User: The target is a DUF2059 domain-containing protein from Acinetobacter.

Target sequence: MKKFNQTLSCILLSVCSFSIFAQPATSTSVERAMELSDIKATLAQSQKEMRPVYDKQAEEMLKKIFNTLTLNAEQKKAAHQIADVTESFSNKLISDPKFLQMLKNTYMQTFTEEEVLANIQFLETPIGQSINKKNSLLMSKIMQNSMEMSSQMMQDPKIQKEVNQKIEKILMPLFEQKEKVNNGNIHAD

Starting minibinder: MSALITAQAESDRLTDEAAELYEQLKKSDDPEEREELREKILKLLVEAQIIIPEGSLEDLIEAI

Backbone model:
């Protein structure tokens, strides 16, 4: 009886130990985690919040094409319509099965099954849902603010000069090296 | 650098290229060249617009 019980205990422990080892994330578990985090709604809301960026980008594009500092009424209307197309494209992109498959595959390649199951368990709690929604809102605001800050920094003449000088310092030796090779017979002395 | 910021820089570059081609279009009298320039300009401007939402979504996905 003791030998049989010890053998049975060893078999049970081996089975439990095997299930503890990390496994690749499954499609089913990742889909559940994505559903619980409301990923489609998060992506759609982020694109709606990006609309002012699409409007500004379309206007800046038309100012460059028509070489003007100020758009007339028809050009402003066209910019608004271009932004409509851009927003419509983004909504079509986030609804495309290939895009959603790419997102799912990325999660499966990044996390183990154990990690996804722990995330599911967290997201099934009221506090988990509250944190998920707040993190999503925070990230959307950070993206908008970061783009505004980057745009303002690139308009600053001091920052532009510093960036240009650093790039020139990197590139000048490369241009001089190429020129010496090409003109070596003329300038060898 | 974030994907959105990178996409904005690329959008600006594509728009500058399209503006240069538009100047060439204004000087061309060849119907076949004019059609080719219009097609290139349109392709550049469309790409300059659609890479912005792609960059925004990439940044959001990485944060999630």
């Amino acid at each position: 009886m003791k030998k049989f019980n010890q053998t049975l205990s060893c078999i049970l422990l081996s089975v439990c130990s095997f299930s503890i080892f990390a496994q690749p994330a499954t499609s089913t578990s990742v889909e559940r985690a994505m559903e619980l985090s409301d990923i489609k709604a998060t992506l759609a809301q982020s694109q709606k919040e990006m609309r002012p960026v699409y409007d500004k980008q379309a206007e800046e594009m038309l100012k460059k094409i028509f070489n003007t500092l100020t758009l007339n009424a028809e050009q402003k209307k066209a910019a608004h319509q271009i932004a409509d197309v851009t927003e419509s494209f983004s909504n079509k992109l986030i609804s495309d099965p290939k895009f959603l498959q790419m997102l799912k595959n990325t999660y499966m390649q990044t996390f183990t099954e154990e990690e996804v199951l722990a995330n599911i368990q967290f997201l099934e709690t009221p506090i988990g849902q509250s944190i998920n929604k707040k993190n999503s809102l925070l990230m959307s605001k950070i993206m908008q603010n970061s783009m505004e800050m980057s745009s303002q920094m690139m308009q600053d003449p001091k920052i532009q000069k510093e960036v240009n000088q650093k790039i020139e310092k990197i590139l000048m030796p490369l241009f001089e090296q190429k020129e010496k090779v090409n003109n070596g017979n003329i300038h060898a002395d | 650098m974030s994907a959105l910021i990178t996409a904005q820089a690329e959008s600006d570059r594509l728009t500058d290229e399209a503006a240069e081609l538009y100047e060439q279009l204004k000087k061309s009298d060849d119907p076949e060249e004019r059609e080719e320039l219009r097609e290139k300009i349109l392709k550049l401007l469309v790409e300059a617009q659609i890479i912005i939402p792609e960059g925004s979504l990439e940044d959001l996905i990485e944060a999630i």

All structures and binding effects here are computed predictions, not measurements.

Briefly: the binder mutations L57M plus I64Y, and binding?

Reply: They are predicted to impair it, so the starting design remains the reference. Binder Leu57 sits against the target's Leu43, Gln47 and Ile94, while Ile64 only grazes Ile39, Thr42 and Tyr107. The variant has no reliable pose, leaving either mutation a possible cause.

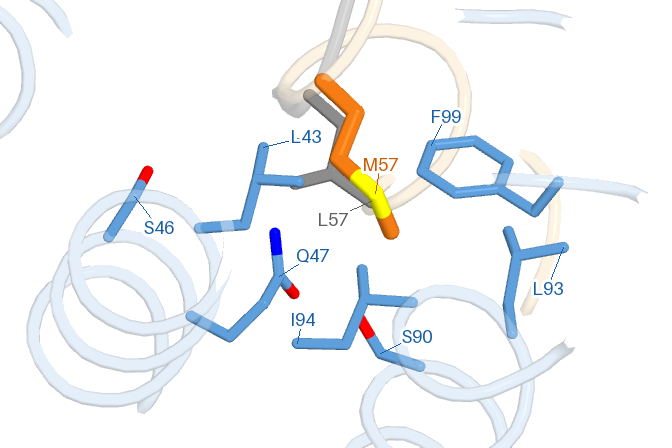
L57M near target Leu43, Gln47 and Ile94, with the old side chain gray, the new one orange and target residues blue. The close-ups each come from a single predicted structure, whose polar contacts are dashed; the discussion ignores those that don't recur across predictions.

User: Is T15I with Q49P and L57I a neutral change for binding?

Reply: No, it is predicted to be very detrimental, with no dependable pose. Binder Thr15 normally meets target Met61 and Lys64, and Gln49 meets Met61 and Ile82. Proline may distort the second helix, though the effects cannot be separated.

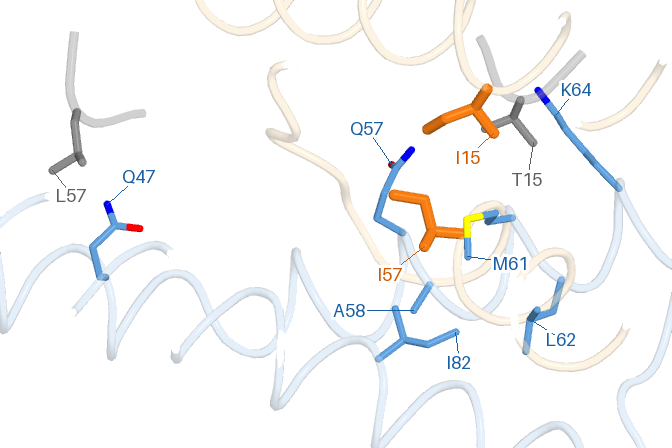
L57I and T15I overlaid on the reference pose, near target Gln47, Met61 and Lys64.

User: Should the L4F, L60H variant bind less or more avidly than the reference?

Reply: More avidly, by prediction, and it becomes the reference. Binder Phe4 keeps target Met50 and trades Met147 for Val53 and Met143. His60 leaves target Leu43, keeps Met139, adds Ser46, Met50 and Met143, and hydrogen-bonds to Ser140. Its polar ring plausibly suits this mix of serines and methionines. Binder Gln49 also gains hydrogen bonds to target Gln57 and Thr86.

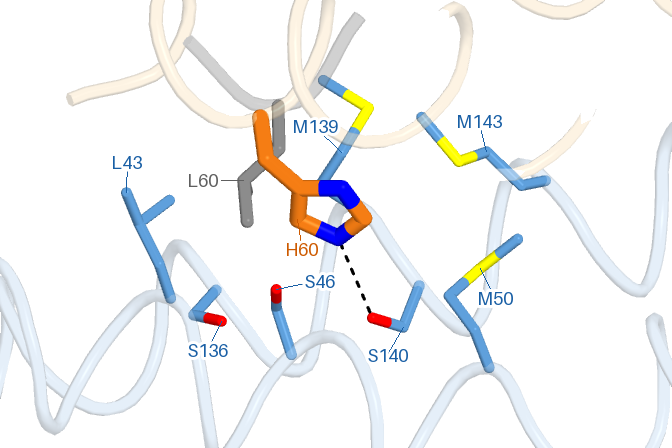
L60H among target Ser46, Met139, Ser140 and Met143.

User: How does L45Y with E54Q and L57W look for binding?

Reply: Very poor; predicted binding deteriorates sharply and the pose is uncertain. Binder Leu45 lies on target Met61 and Ile65, and Glu54 just brushes Phe89. Tryptophan may be too bulky for Leu57's site beside target Leu43 and Ile94, but it is not tested alone.

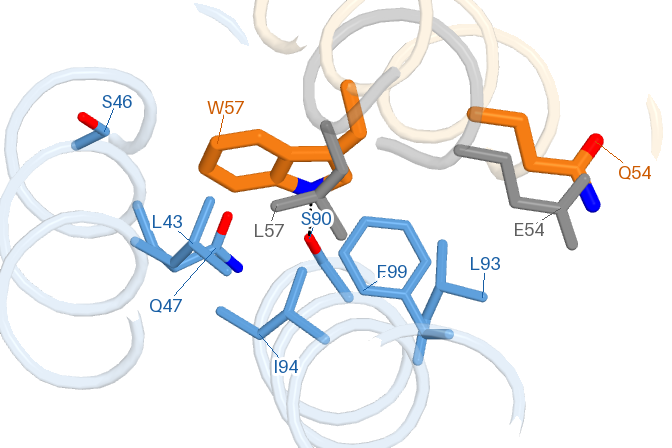
L57W and E54Q, with target Leu43, Gln47 and Ile94.

User: Does T15N with A19S and E54P help or hurt?

Reply: It hurts badly in the prediction, which finds no convincing pose. Polar groups replace binder Thr15, beside target Met61 and Lys64, and Ala19, against Ile65. That may suit this greasy patch poorly, and a second proline directly after binder Pro53 could strain the helix.

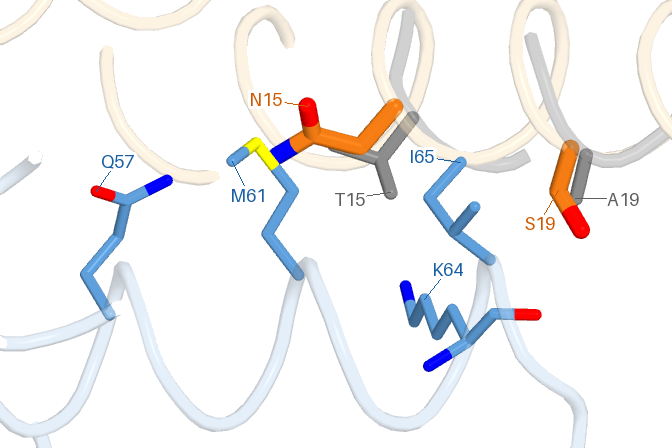
T15N and A19S overlaid on the reference pose, near target Met61, Lys64 and Ile65.

User: Briefly: A18P plus I52M, and binding?

Reply: Predicted binding is severely impaired, without a trustworthy pose. Binder Ala18 hardly reaches target Ile65, but proline there could kink the first helix. Losing Ile52's fit against target Tyr54 and Gln57 may also matter.

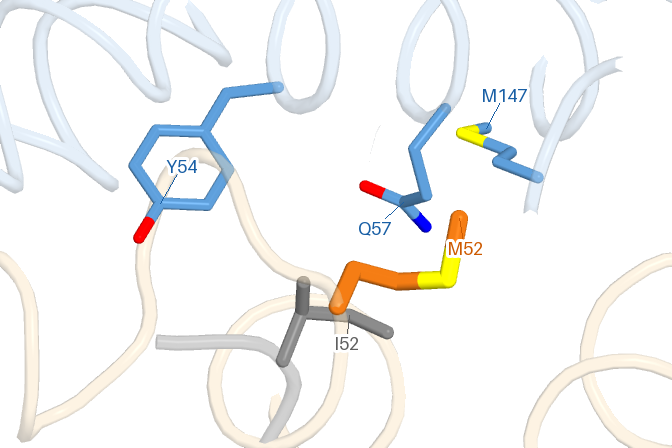
I52M overlaid on the reference pose, beside target Tyr54 and Gln57.

User: Is P53K with S56K neutral for binding?

Reply: No, it is expected to be highly detrimental. Binder Pro53 nestles against target Tyr54 and Thr86, while Ser56 hydrogen-bonds to Gln47 and touches Met143. Long, charged lysines are probably hard to bury here, and no firm pose emerges.

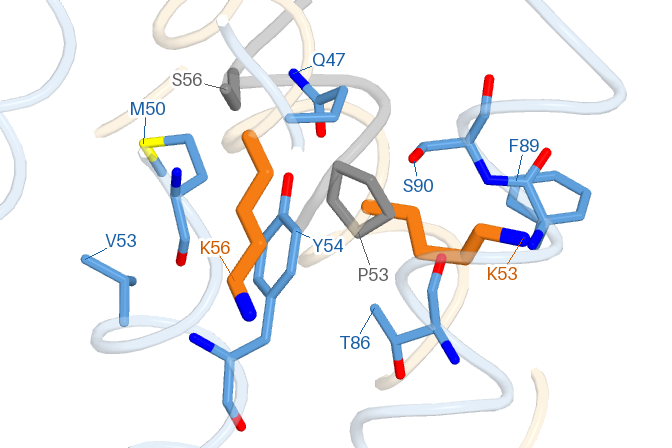
P53K and S56K overlaid on the reference pose, near target Gln47, Tyr54 and Thr86.

User: Would the F4M, T15V variant bind less or more avidly?

Reply: Less avidly, as modelled. Binder Met4 keeps target Met50 and reaches Met147, but gives up Val53 and Met143. Val15 retains threonine's partners, so losing the broad aromatic ring is the likelier cause. Binder Gln49 also loses its hydrogen bond to target Gln57.

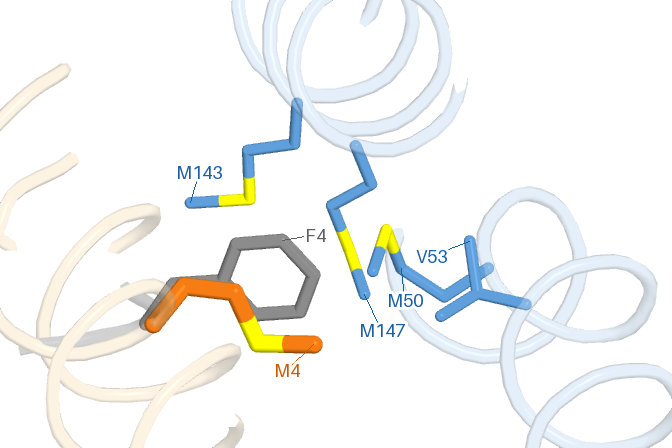
F4M among target Met50, Val53, Met143 and Met147.

User: How does Q8M with I64M look?

Reply: Promising: predicted binding improves, making this the reference. Binder Met8 keeps target Met147 and adds Gln57, plausibly because a flexible, nonpolar chain fits better beside methionine. Met64, at the binder's tail, keeps target Ile39 and Thr42 but loses Leu43. Neither mutation can take sole credit.

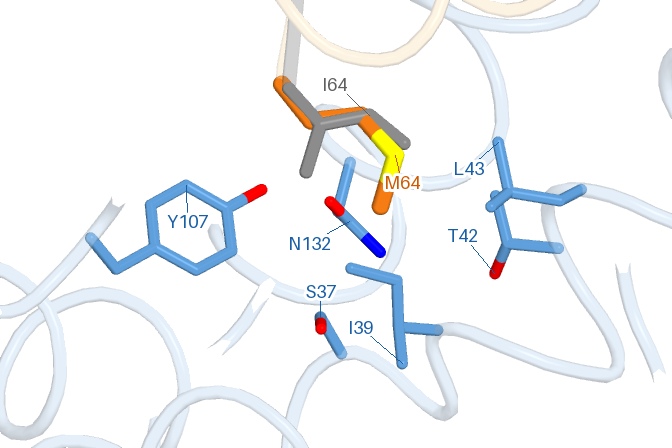
I64M near target Ile39, Thr42 and Leu43.

User: Does S11R with A19G and E58V help or hurt?

Reply: It is predicted to hurt greatly, leaving the pose unresolved. Arginine may be too long to reproduce binder Ser11's hydrogen bond to target Gln57. Glycine removes the methyl group resting on target Ile65 and may loosen the helix. Binder Glu58 has no consistent contact to lose.

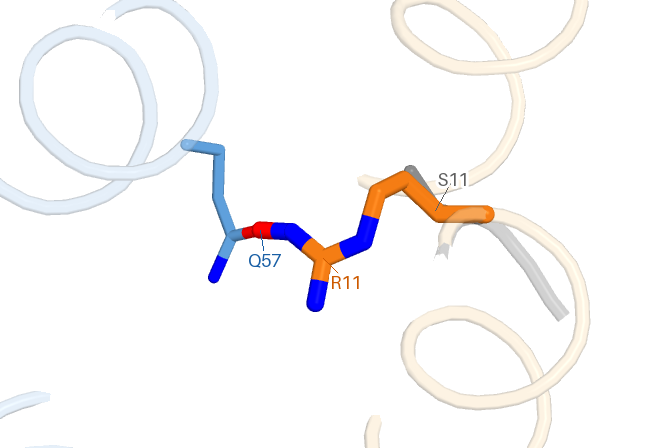
S11R beside target Gln57.

User: Briefly: T15I, L45S and S56V, and binding?

Reply: Predicted binding improves, and all three enter the reference. Binder Ile15 adds target Gln57 to Met61 and Lys64. Val56 exchanges a hydrogen bond to target Gln47 for packing against Met50 and Met143. This extra nonpolar contact may outweigh Ser45's loss of target Ile65 and a broken salt bridge between binder Asp12 and target Lys64. T15I's earlier poor showing therefore probably reflects its companion mutations.

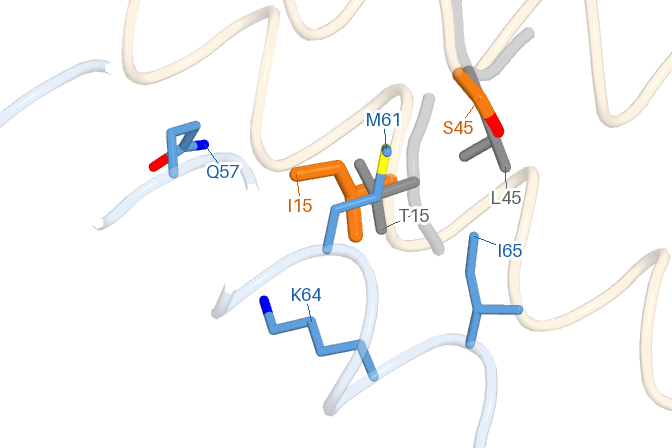
T15I and L45S near target Gln57, Met61, Lys64 and Ile65.

User: Is A18K with Q49S and D59N a neutral change?

Reply: No, the prediction is strongly detrimental, with no credible pose. Lysine puts a charge where binder Ala18 now touches target Ile65. Serine may be too short to span target Ala58, Met61 and Ile82 as Gln49 does. The effect of changing binder Asp59, beside target Met143, is unclear.

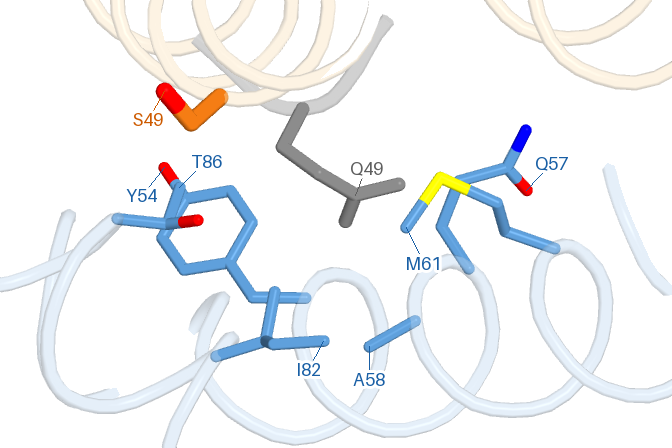
Q49S overlaid on the reference pose, near target Ala58, Met61 and Ile82.

User: Should the D12L, A18V, I52V variant bind less or more avidly?

Reply: Much less avidly, by prediction, and its placement is unreliable. Leucine cannot make binder Asp12's hydrogen bond to target Gln57. Val18 may crowd target Ile65, while Val52 offers less surface to Tyr54 and Gln57. Any of these could contribute.

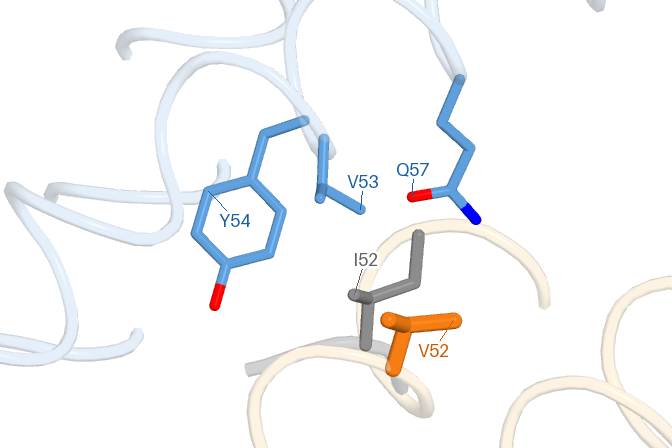
I52V beside target Val53, Tyr54 and Gln57.

User: How does I5M with Q49M look?

Reply: Promising: modelled binding improves, and the reference takes both. Binder Met5 reaches target Met147, where isoleucine has no steady contact. Met49 keeps target Ala58, Met61 and Ile82 and adds Tyr54 and Gln57. Methionine offers glutamine's reach without the polar amide, which probably suits this largely hydrophobic pocket, though the credit may be shared.

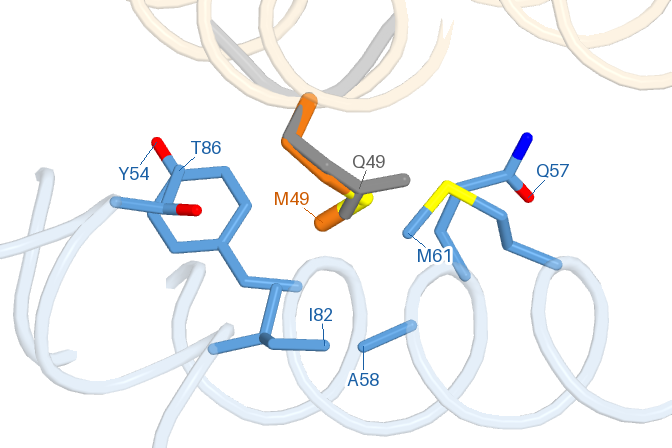
Q49M among target Tyr54, Gln57, Ala58, Met61 and Ile82.

User: Does S11Y with M49V help or hurt?

Reply: It hurts predicted binding heavily. Binder Val49 touches only target Thr86, abandoning the pocket methionine fills, which is the likeliest explanation. Tyr11 still hydrogen-bonds to target Gln57, through that residue's backbone, but binder Asp12 and Ile15 lose their hold on Gln57.

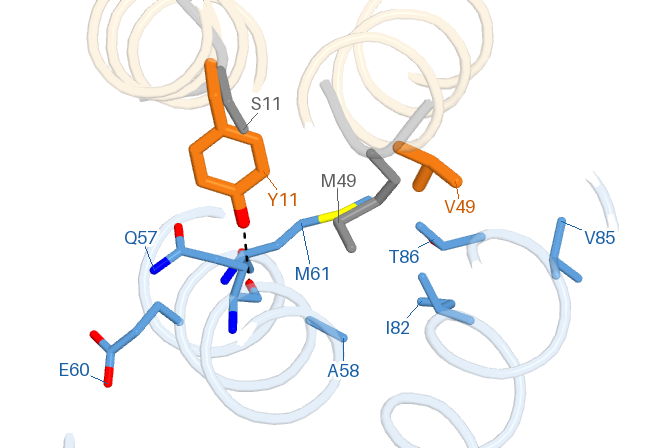
M49V and S11Y, with target Gln57, Met61, Ile82 and Thr86.

User: Briefly: D12S, D16I and M49Q, and binding?

Reply: They greatly impair predicted binding, and no pose is well supported. Binder Asp12 hydrogen-bonds to target Gln57, and Asp16 forms a salt bridge with Lys64 that isoleucine cannot make. Earlier references dock with Gln49, so removing the aspartates probably contributes.

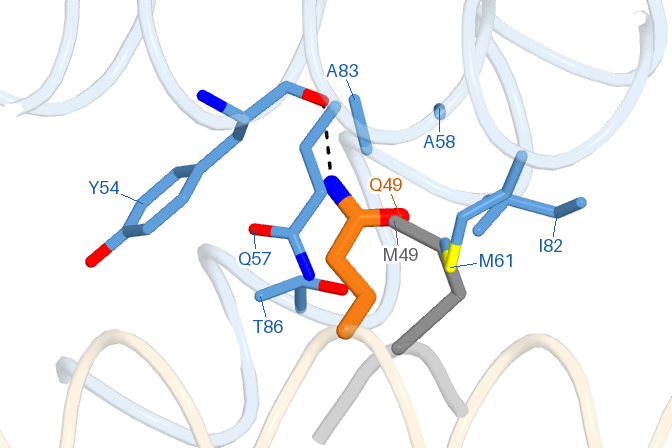
M49Q near target Tyr54, Met61 and Ile82.

User: Which design comes out best, and what does this target want?

Reply: The best carries L4F, I5M, Q8M, T15I, L45S, Q49M, S56V, L60H and I64M. It is predicted to bind far better than the start, with a confidently modelled interface.

Final sequence: MSAFMTAMAESDRLIDEAAELYEQLKKSDDPEEREELREKILKLSVEAMIIIPEGVLEDHIEAM

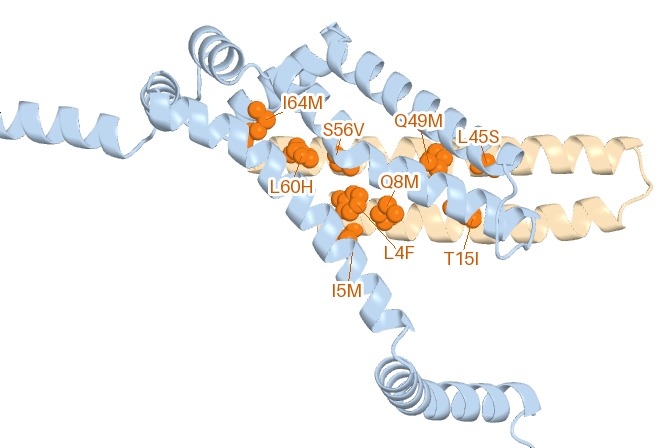
The final complex, with the target pale blue, the binder pale orange and side chains that differ from the start as orange spheres.

The predictions favor nonpolar coverage of the target's methionine-rich surface, although mutations always come in groups, so individual preferences are inferences. On the binder's first helix, they favor aromatic Phe4 and flexible Met5 and Met8 around target Met147, Ile15 against Met61, and small alanines at 18 and 19 beside Ile65.

On the second helix, they favor long, unbranched Met49 between target Tyr54, Met61 and Ile82, and compact Ile52, Pro53 and Val56 over Tyr54 and Met50. Binder Leu57, against target Leu43 and Ile94, seems worth keeping, since every design replacing it fares worse.

The favored polar anchors are binder Ser11 and Asp12 for target Gln57, Asp16 for Lys64, and His60 for Ser140 and the Ser136 backbone. The predictions argue against new prolines in the helices, lysines at nonpolar contacts, short side chains at binder position 49, and removing the aspartates at 12 and 16.